The target is DNA transformation protein from Alphaproteobacteria, possibly a single domain of it.

Target sequence: MSISDADIAFAKELFAPLGGVTHRKMFGGICLYRDGDIFALVSSEGQIYLKALGNVASTMADDGSSQFHNMPYWSLPDSALDDPEAACDLARISMASLS

Starting binder sequence: SLNAEVKFSKKEKKELVKKMKVALKVVKAKIKKMEKEGKEEKKEELEDLKADYKRAVKIFDRFSKGEGILIQAELNAVAMLIAYKDPVLAKAAQ

The predicted pose of the binder on its target:
Amino acid sequence: MSISDADIAFAKELFAPLGGVTHRKMFGGICLYRDGDIFALVSSEGQIYLKALGNVASTMADDGSSQFHNMPYWSLPDSALDDPEAACDLARISMASLS
Amino acid sequence: SLNAEVKFSKKEKKELVKKMKVALKVVKAKIKKMEKEGKEEKKEELEDLKADYKRAVKIFDRFSKGEGILIQAELNAVAMLIAYKDPVLAKAAQ
């Protein structure tokens, strides 16, 4: 199964306000980059995960996000899927947790 | 950066190696099925999956034999490999 063009467009549009967003296809999904640094994954089924560490990862877990296996990727809350401002705010917070 | 190293504990490495083995079997089975079917409309998808598979096998061989280190670019590929699903083939790979 491969991510649809519609799912790719949706994810890129959702995070477009970040600026500098690019993607690369891999195993039927995509990796999302901001200015060349990965910040998110989208699975072949369309599930979006944000890369996050530390307190941000803990907060996402407490709010109901699932960890992608034991890797530093946490599912984007469903409430953010139709709210690009909320999605981008969380992405900025999660990217800040990486530095 | 994509070159930043991530080190896994011995336990984490063992668990990740197990997950990668299962996922690689699923992807390999999908590749074989797609080659047998020979659908022209799936040709690009097949070639992309084969390229992804080749890269993942190299990462798996090095990671399983080494100190449990992945660089960020490799971690991305491993995450996407494990996320890959084909429900019919996934059952067969169990």
């Amino acid at each position: 199964m491969s991510i649809s063009d519609a799912d790719i467009a949706f994810a890129k549009e959702l995070f477009a306000p970040l600026g500098g967003v690019t993607h690369r296809k891999m195993f039927g999904g995509i990796c999302l980059y901001r200015d060349g640094d990965i910040f998110a994954l989208v699975s072949s089924e369309g599930q979006i995960y944000l890369k996050a560490l530390g307190n941000v990862a803990s907060t996402m877990a407490d709010d109901g996000s699932s960890q992608f296996h034991n890797m530093p990727y946490w599912s984007l809350p469903d409430s953010a899927l139709d709210d690009p401002e909320a999605a981008c705010d969380l992405a900025r917070i999660s990217m800040a947790s990486l530095s | 950066s994509l070159n930043a190293e991530v080190k896994f504990s011995k336990k984490e490495k063992k668990e990740l190696v197990k997950k990668m083995k299962v996922a690689l079997k699923v992807v390999k089975a999908k590749i074989k099925k797609m080659e047998k079917e020979g659908k022209e409309e799936k040709k690009e998808e097949l070639e992309d999956l084969k390229a992804d598979y080749k890269r993942a096998v190299k990462i798996f061989d090095r990671f399983s034999k080494g100190e449990g280190i992945l660089i960020q670019a490799e971690l991305n590929a491993v995450a996407m490999l494990i996320a890959y699903k084909d429900p019919v083939l996934a059952k067969a790979a169990q």

Every structure and effect described here comes from a prediction model, and no binding was measured.

### Mutant 1

Changing isoleucine 82 to tyrosine and tyrosine 84 to asparagine, both in the binder's third helix, lowers predicted affinity. Originally, Ile82 rests against target Phe68 and His69, and Tyr84 against target Phe27. The mutant has no reliable pose, so neither mutation's role can be traced, and the starting design remains the running best.

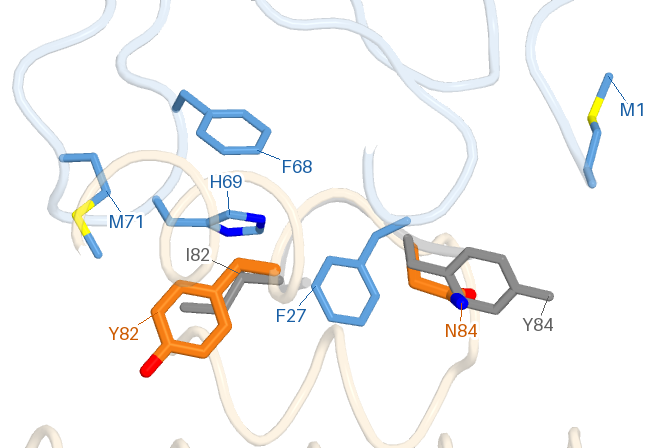
Isoleucine 82 to tyrosine and tyrosine 84 to asparagine near target Phe27, Phe68 and His69, with old side chains gray, new ones orange and target residues blue. Throughout, dashed lines are the polar contacts of just the one model drawn; the text goes by what most predictions agree on, which may be fewer bonds.

### Mutant 2

Alanine 79 to histidine, leucine 81 to isoleucine and isoleucine 82 to valine are strongly disfavored by the calculation. The original residues, all in helix 3, cover target Phe27, Phe68, His69 and Met71. Reshaping this largely nonpolar face may spoil its fit, but the pose is too uncertain to tell.

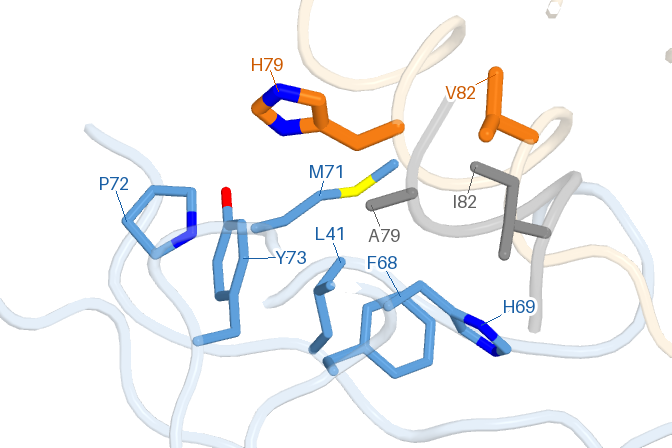
Alanine 79 to histidine and isoleucine 82 to valine near target Phe68, His69 and Met71.

### Mutant 3

With alanine 79 to tyrosine and proline 87 to aspartate, predicted affinity rises sharply. Ala79 touches target Phe68 and Met71, whereas the larger tyrosine lies against Met71 and Tyr73, plausibly burying more surface. Asp87 only grazes target Ser44 and His69, though removing proline may relax helix 3. The whole pose shifts, bringing binder Glu45 to target Met1, so credit cannot be divided. Both mutations enter the running best.

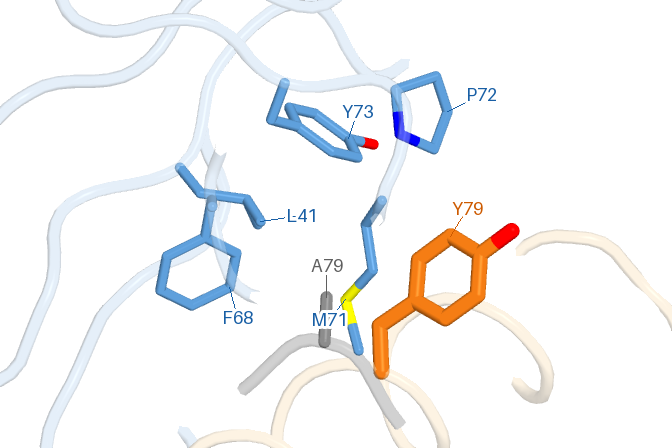
Alanine 79 to tyrosine beside target Phe68, Met71 and Tyr73.

### Mutant 4

Aspartate 52 to isoleucine plus tyrosine 84 to valine makes predicted affinity fall steeply, leaving no dependable pose. Asp52, in helix 2, sits against target Met26 and Phe27 and hydrogen-bonds to the Phe27 backbone. An isoleucine side chain cannot make that bond, although losing the Tyr84 ring could matter too.

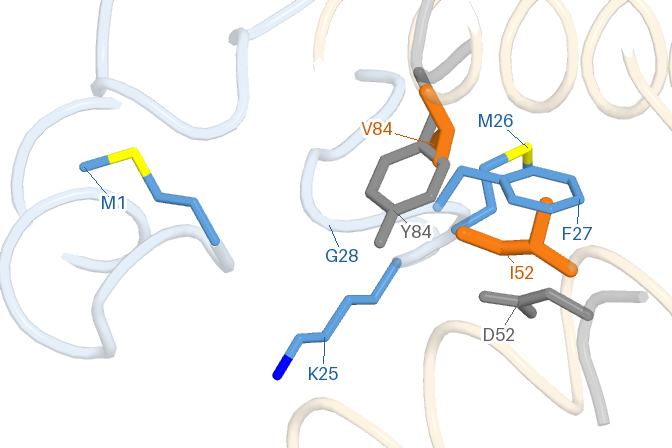
Aspartate 52 to isoleucine and tyrosine 84 to valine, overlaid on the earlier pose near target Met26 and Phe27.

### Mutant 5

This mutant combines serine 1 to histidine, glutamate 45 to tryptophan and methionine 80 to tyrosine, and predicted affinity decreases greatly. Tyr80 keeps methionine's neighbors and adds hydrogen bonds to the backbone of target Ile30 and Val42. However, the binder's N-terminus loses its backbone bonds to target Gly36 and Asp37, and Trp45 gives up target Met1 for Phe27 and Gly28. Extra bulk may be displacing the binder.

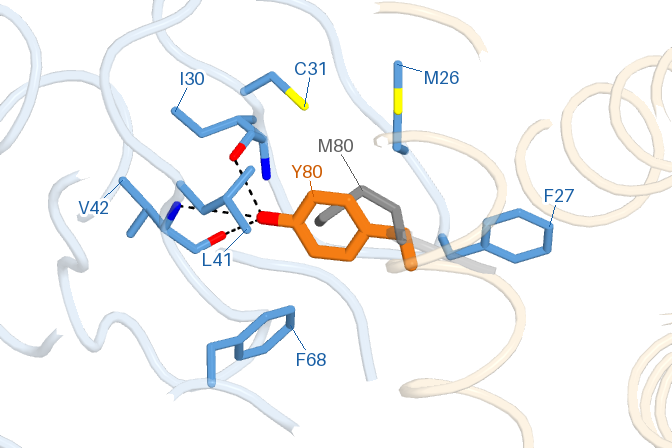
Methionine 80 to tyrosine among target Met26, Ile30, Cys31 and Val42.

### Mutant 6

The calculation heavily disfavors glutamate 45 to leucine, leucine 49 to serine and alanine 56 to isoleucine, all in helix 2. Ile56 still meets target Phe27, but little Ser49 hardly reaches it, and binder Met80 loses it. Leu45 also lets go of target Met1. A poorer nonpolar enclosure around Phe27 is one likely cause.

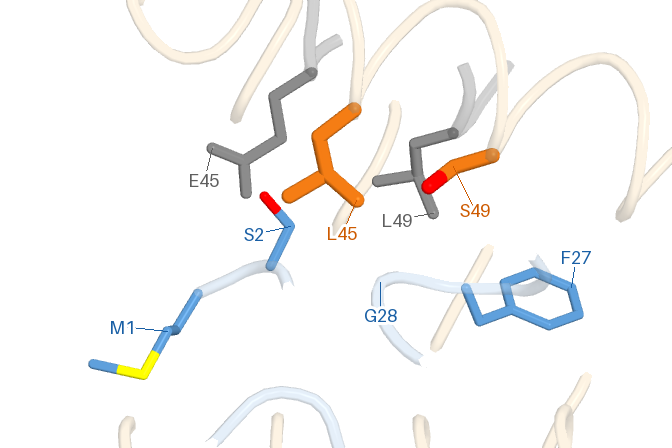
Glutamate 45 to leucine and leucine 49 to serine near target Met1, Ser2 and Phe27.

### Mutant 7

Methionine 80 to leucine with tyrosine 84 to glutamine brings a large fall in predicted affinity. Leu80 retains target Met26, Phe27 and Phe68 but misses Gly29, Cys31 and Leu41, suggesting that a branched chain cannot reach as far as methionine. Gln84 still touches Phe27, now without an aromatic ring.

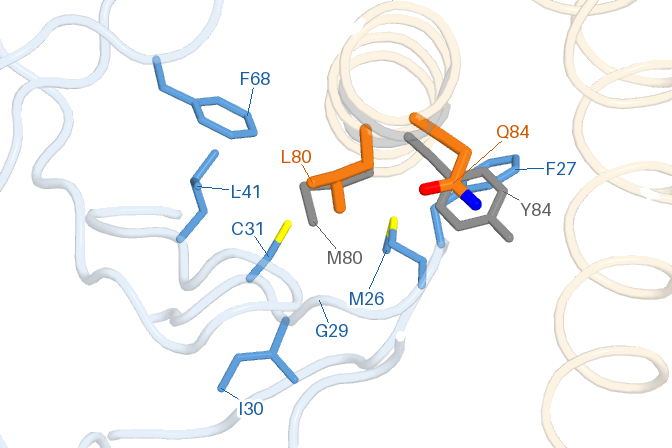
Methionine 80 to leucine and tyrosine 84 to glutamine near target Phe27, Cys31 and Leu41.

### Mutant 8

Predicted affinity falls a long way with serine 1 to tyrosine, glutamate 45 to threonine and aspartate 52 to serine. The old residues hydrogen-bond to target Asp37, Met1 and Phe27, respectively. Serine may be too short to replace Asp52, but no trustworthy pose emerges to check this.

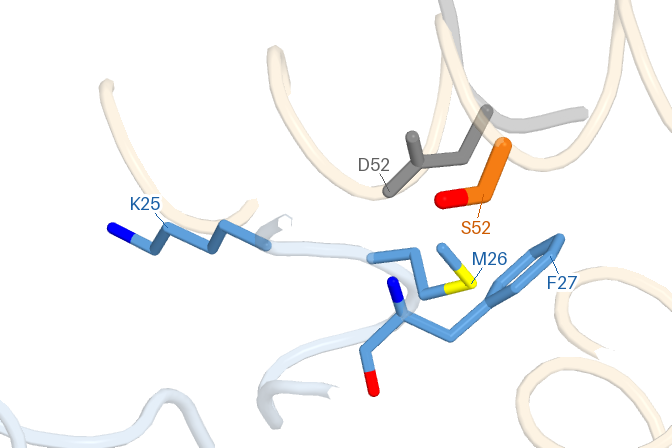
Aspartate 52 to serine, overlaid on the earlier pose beside target Met26 and Phe27.

### Mutant 9

Aspartate 52 to threonine together with leucine 81 to isoleucine is strongly disfavored, and the model cannot place the binder with confidence. Both original residues border target Phe27. Threonine lacks the carboxylate that suits a backbone NH, and both replacements branch close to the main chain, which helices tend to dislike.

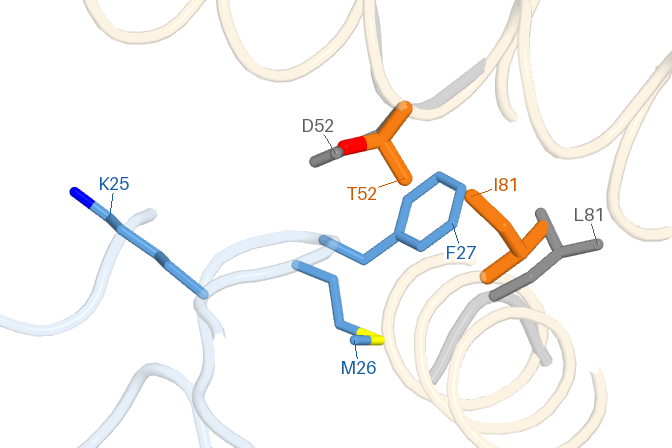
Aspartate 52 to threonine and leucine 81 to isoleucine, overlaid on the earlier pose around target Phe27.

### Mutant 10

Arginine 55 to tryptophan, glutamine 72 to serine and alanine 83 to leucine increase predicted affinity greatly. Ala83 reaches only target Phe68 and His69, while leucine extends into a patch formed by Leu41, Ser43, Tyr49 and Phe68. Trp55 settles against target Met26, where arginine had no lasting contact. Ser72 gives up only glancing contacts. Added nonpolar burial probably explains the gain, and all three mutations join the running best.

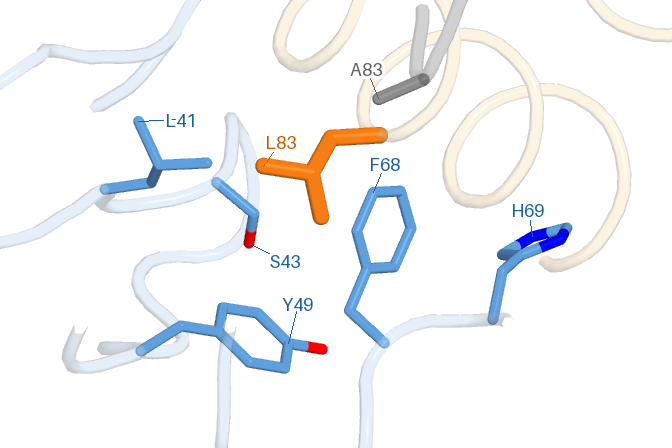
Alanine 83 to leucine among target Leu41, Ser43, Tyr49 and Phe68.

### Mutant 11

Tyrosine 84 to glutamate, lysine 85 to phenylalanine and aspartate 86 to glutamate lower predicted affinity substantially. Glu84 hydrogen-bonds to target Ser44 but loses Met1, Phe85 finds target Phe27, and Glu86 keeps the bond to His69. Meanwhile, binder Trp55 leaves target Met26, and binder Met80 leaves Phe27 and Ile30. The new contacts apparently cannot repay that lost packing.

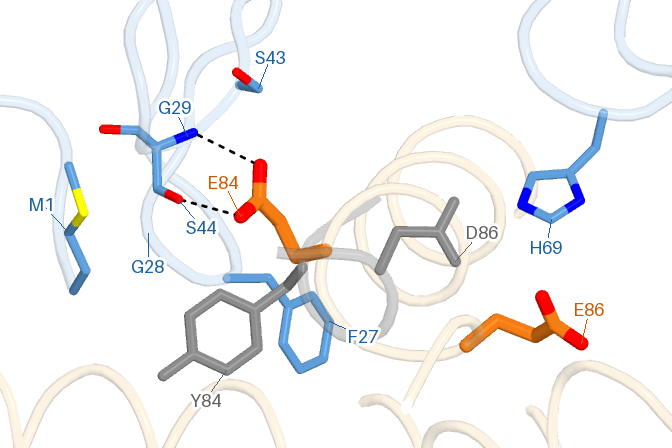
Tyrosine 84 to glutamate and aspartate 86 to glutamate near target Phe27, Ser44 and His69.

### Mutant 12

After glutamate 45 to isoleucine and alanine 77 to asparagine, predicted affinity decreases sharply. Ile45 keeps target Ser2 but loses Met1. Asn77, in helix 3, presses against target Met26, which alanine only brushes, and binder Trp55 loses that residue. The polar newcomer may be crowding out a better partner.

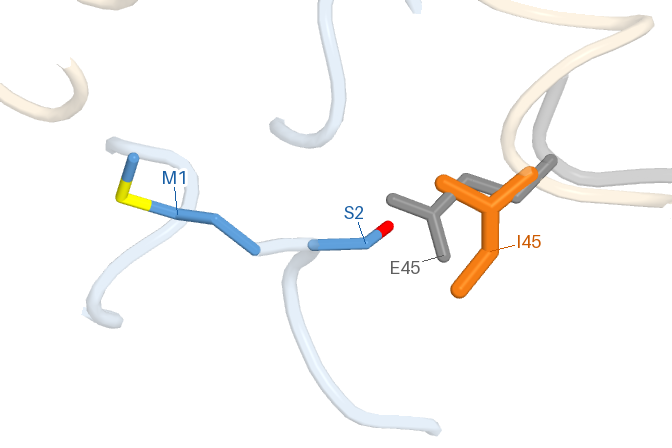
Glutamate 45 to isoleucine beside target Met1 and Ser2.

### Mutant 13

Lysine 42 to methionine, leucine 49 to isoleucine and methionine 80 to valine are heavily disfavored by the calculation. Position 42 has no stable contact either way, and Ile49 only skims target Phe27. Val80 retains target Met26 alone, abandoning Phe27, Gly29, Ile30, Cys31 and Leu41, which probably leaves the center of the interface underfilled.

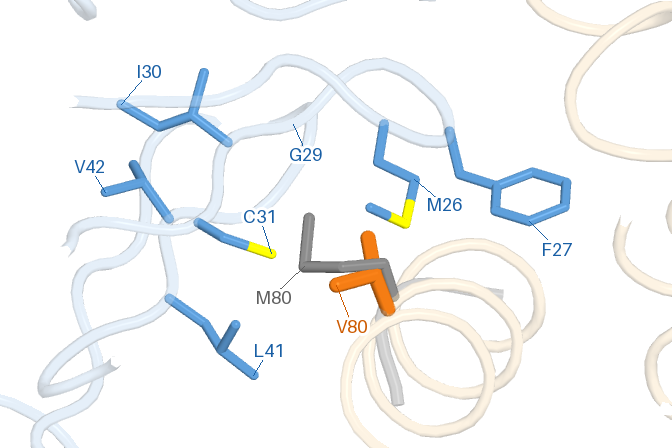
Methionine 80 to valine near target Met26, Phe27, Cys31 and Leu41.

### Mutant 14

Predicted affinity falls steeply with lysine 19 to arginine, aspartate 52 to leucine and leucine 83 to arginine. No credible pose remains, so explanations are tentative. Lys19, in helix 1, normally hydrogen-bonds to target His69. Leu52 cannot form aspartate's bond to target Phe27, and Arg83 would put a charge into a mostly nonpolar patch.

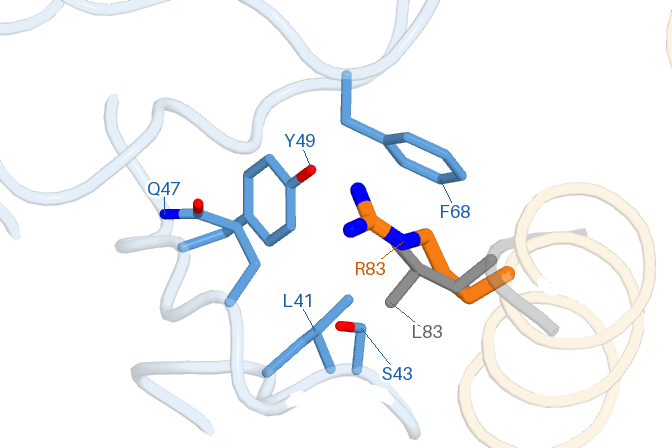
Leucine 83 to arginine, overlaid on the earlier pose near target Leu41, Tyr49 and Phe68.

### Mutant 15

Leucine 2 to glutamate, lysine 30 to glutamate and glutamate 45 to valine leave predicted affinity essentially unchanged. Glu2 stays against target Tyr33 and adds a hydrogen bond, while position 30 loses only a faint touch. Val45 keeps target Ser2 but loses Met1, so that loss alone is unlikely to explain the earlier declines involving position 45, unless Glu2 compensates here. These mutations are not carried forward.

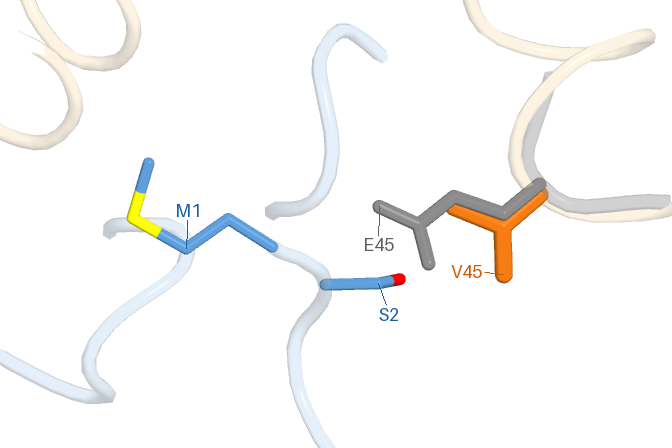
Glutamate 45 to valine beside target Met1 and Ser2.

### Mutant 16

Glutamate 45 to asparagine, isoleucine 82 to phenylalanine and leucine 83 to alanine produce a large decrease in predicted affinity. Asn45 scarcely meets target Ser2, and Phe82 keeps Met71 but loses Phe68 and His69. Ala83 withdraws from target Leu41, Ser43 and Tyr49, consistent with leucine contributing to the gain in mutant 10.

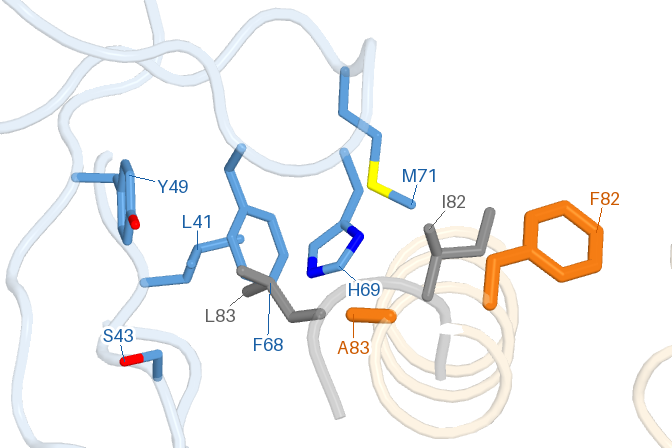
Leucine 83 to alanine and isoleucine 82 to phenylalanine near target Leu41, Tyr49, Phe68 and Met71.

### Mutant 17

The calculation strongly disfavors leucine 83 to valine with aspartate 87 to glutamine. Like alanine, Val83 reaches only target Phe68 and His69. In the running best, Asp87 touches target Met1 and hydrogen-bonds to Ser44 and the backbone of Ser44 and Glu45. The longer, neutral glutamine merely grazes Ser44. Either loss could account for the decline.

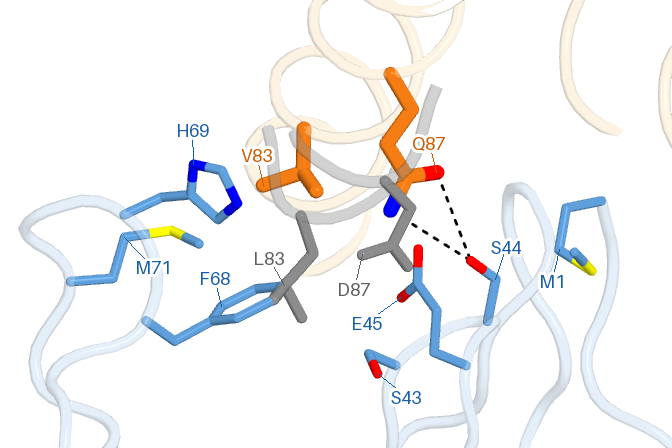
Leucine 83 to valine and aspartate 87 to glutamine near target Ser44, Glu45 and Phe68.

### What the predictions favor

The best design overall is mutant 10, with predicted affinity far above the start. It carries Trp55, Ser72, Tyr79, Leu83 and Asp87.

Final binder sequence: SLNAEVKFSKKEKKELVKKMKVALKVVKAKIKKMEKEGKEEKKEELEDLKADYKWAVKIFDRFSKGEGILISAELNAVYMLILYKDDVLAKAAQ

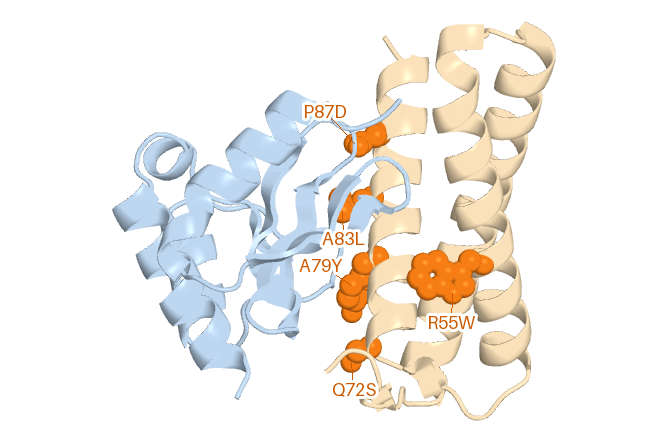
The final complex, with the target pale blue, the binder pale orange and side chains that differ from the start as orange spheres.

Mutations always came in groups, so preferences at single positions are inferences. The predictions favor a nonpolar helix 3 face: flexible Met80 reaching target Cys31 and Leu41, Leu83 filling the patch by Tyr49 and Phe68, aromatic Tyr79 against Met71 and Tyr73, and Ile82 against Phe68 and His69. Binder Leu49, Leu81 and Tyr84 surround target Phe27, while Trp55 covers Met26.

Short carboxylates suit the target's loop backbone, with Asp52 at Phe27 and Asp87 at Ser44 and Glu45. Every mutant that replaces Asp52 lacks a reliable pose. Binder positions 2, 30 and 45 look more tolerant, at least in the combination of mutant 15.

The calculations argue against replacing Asp52, Met80 or Tyr84, shrinking or charging position 83, and trading nonpolar packing for extra hydrogen bonds.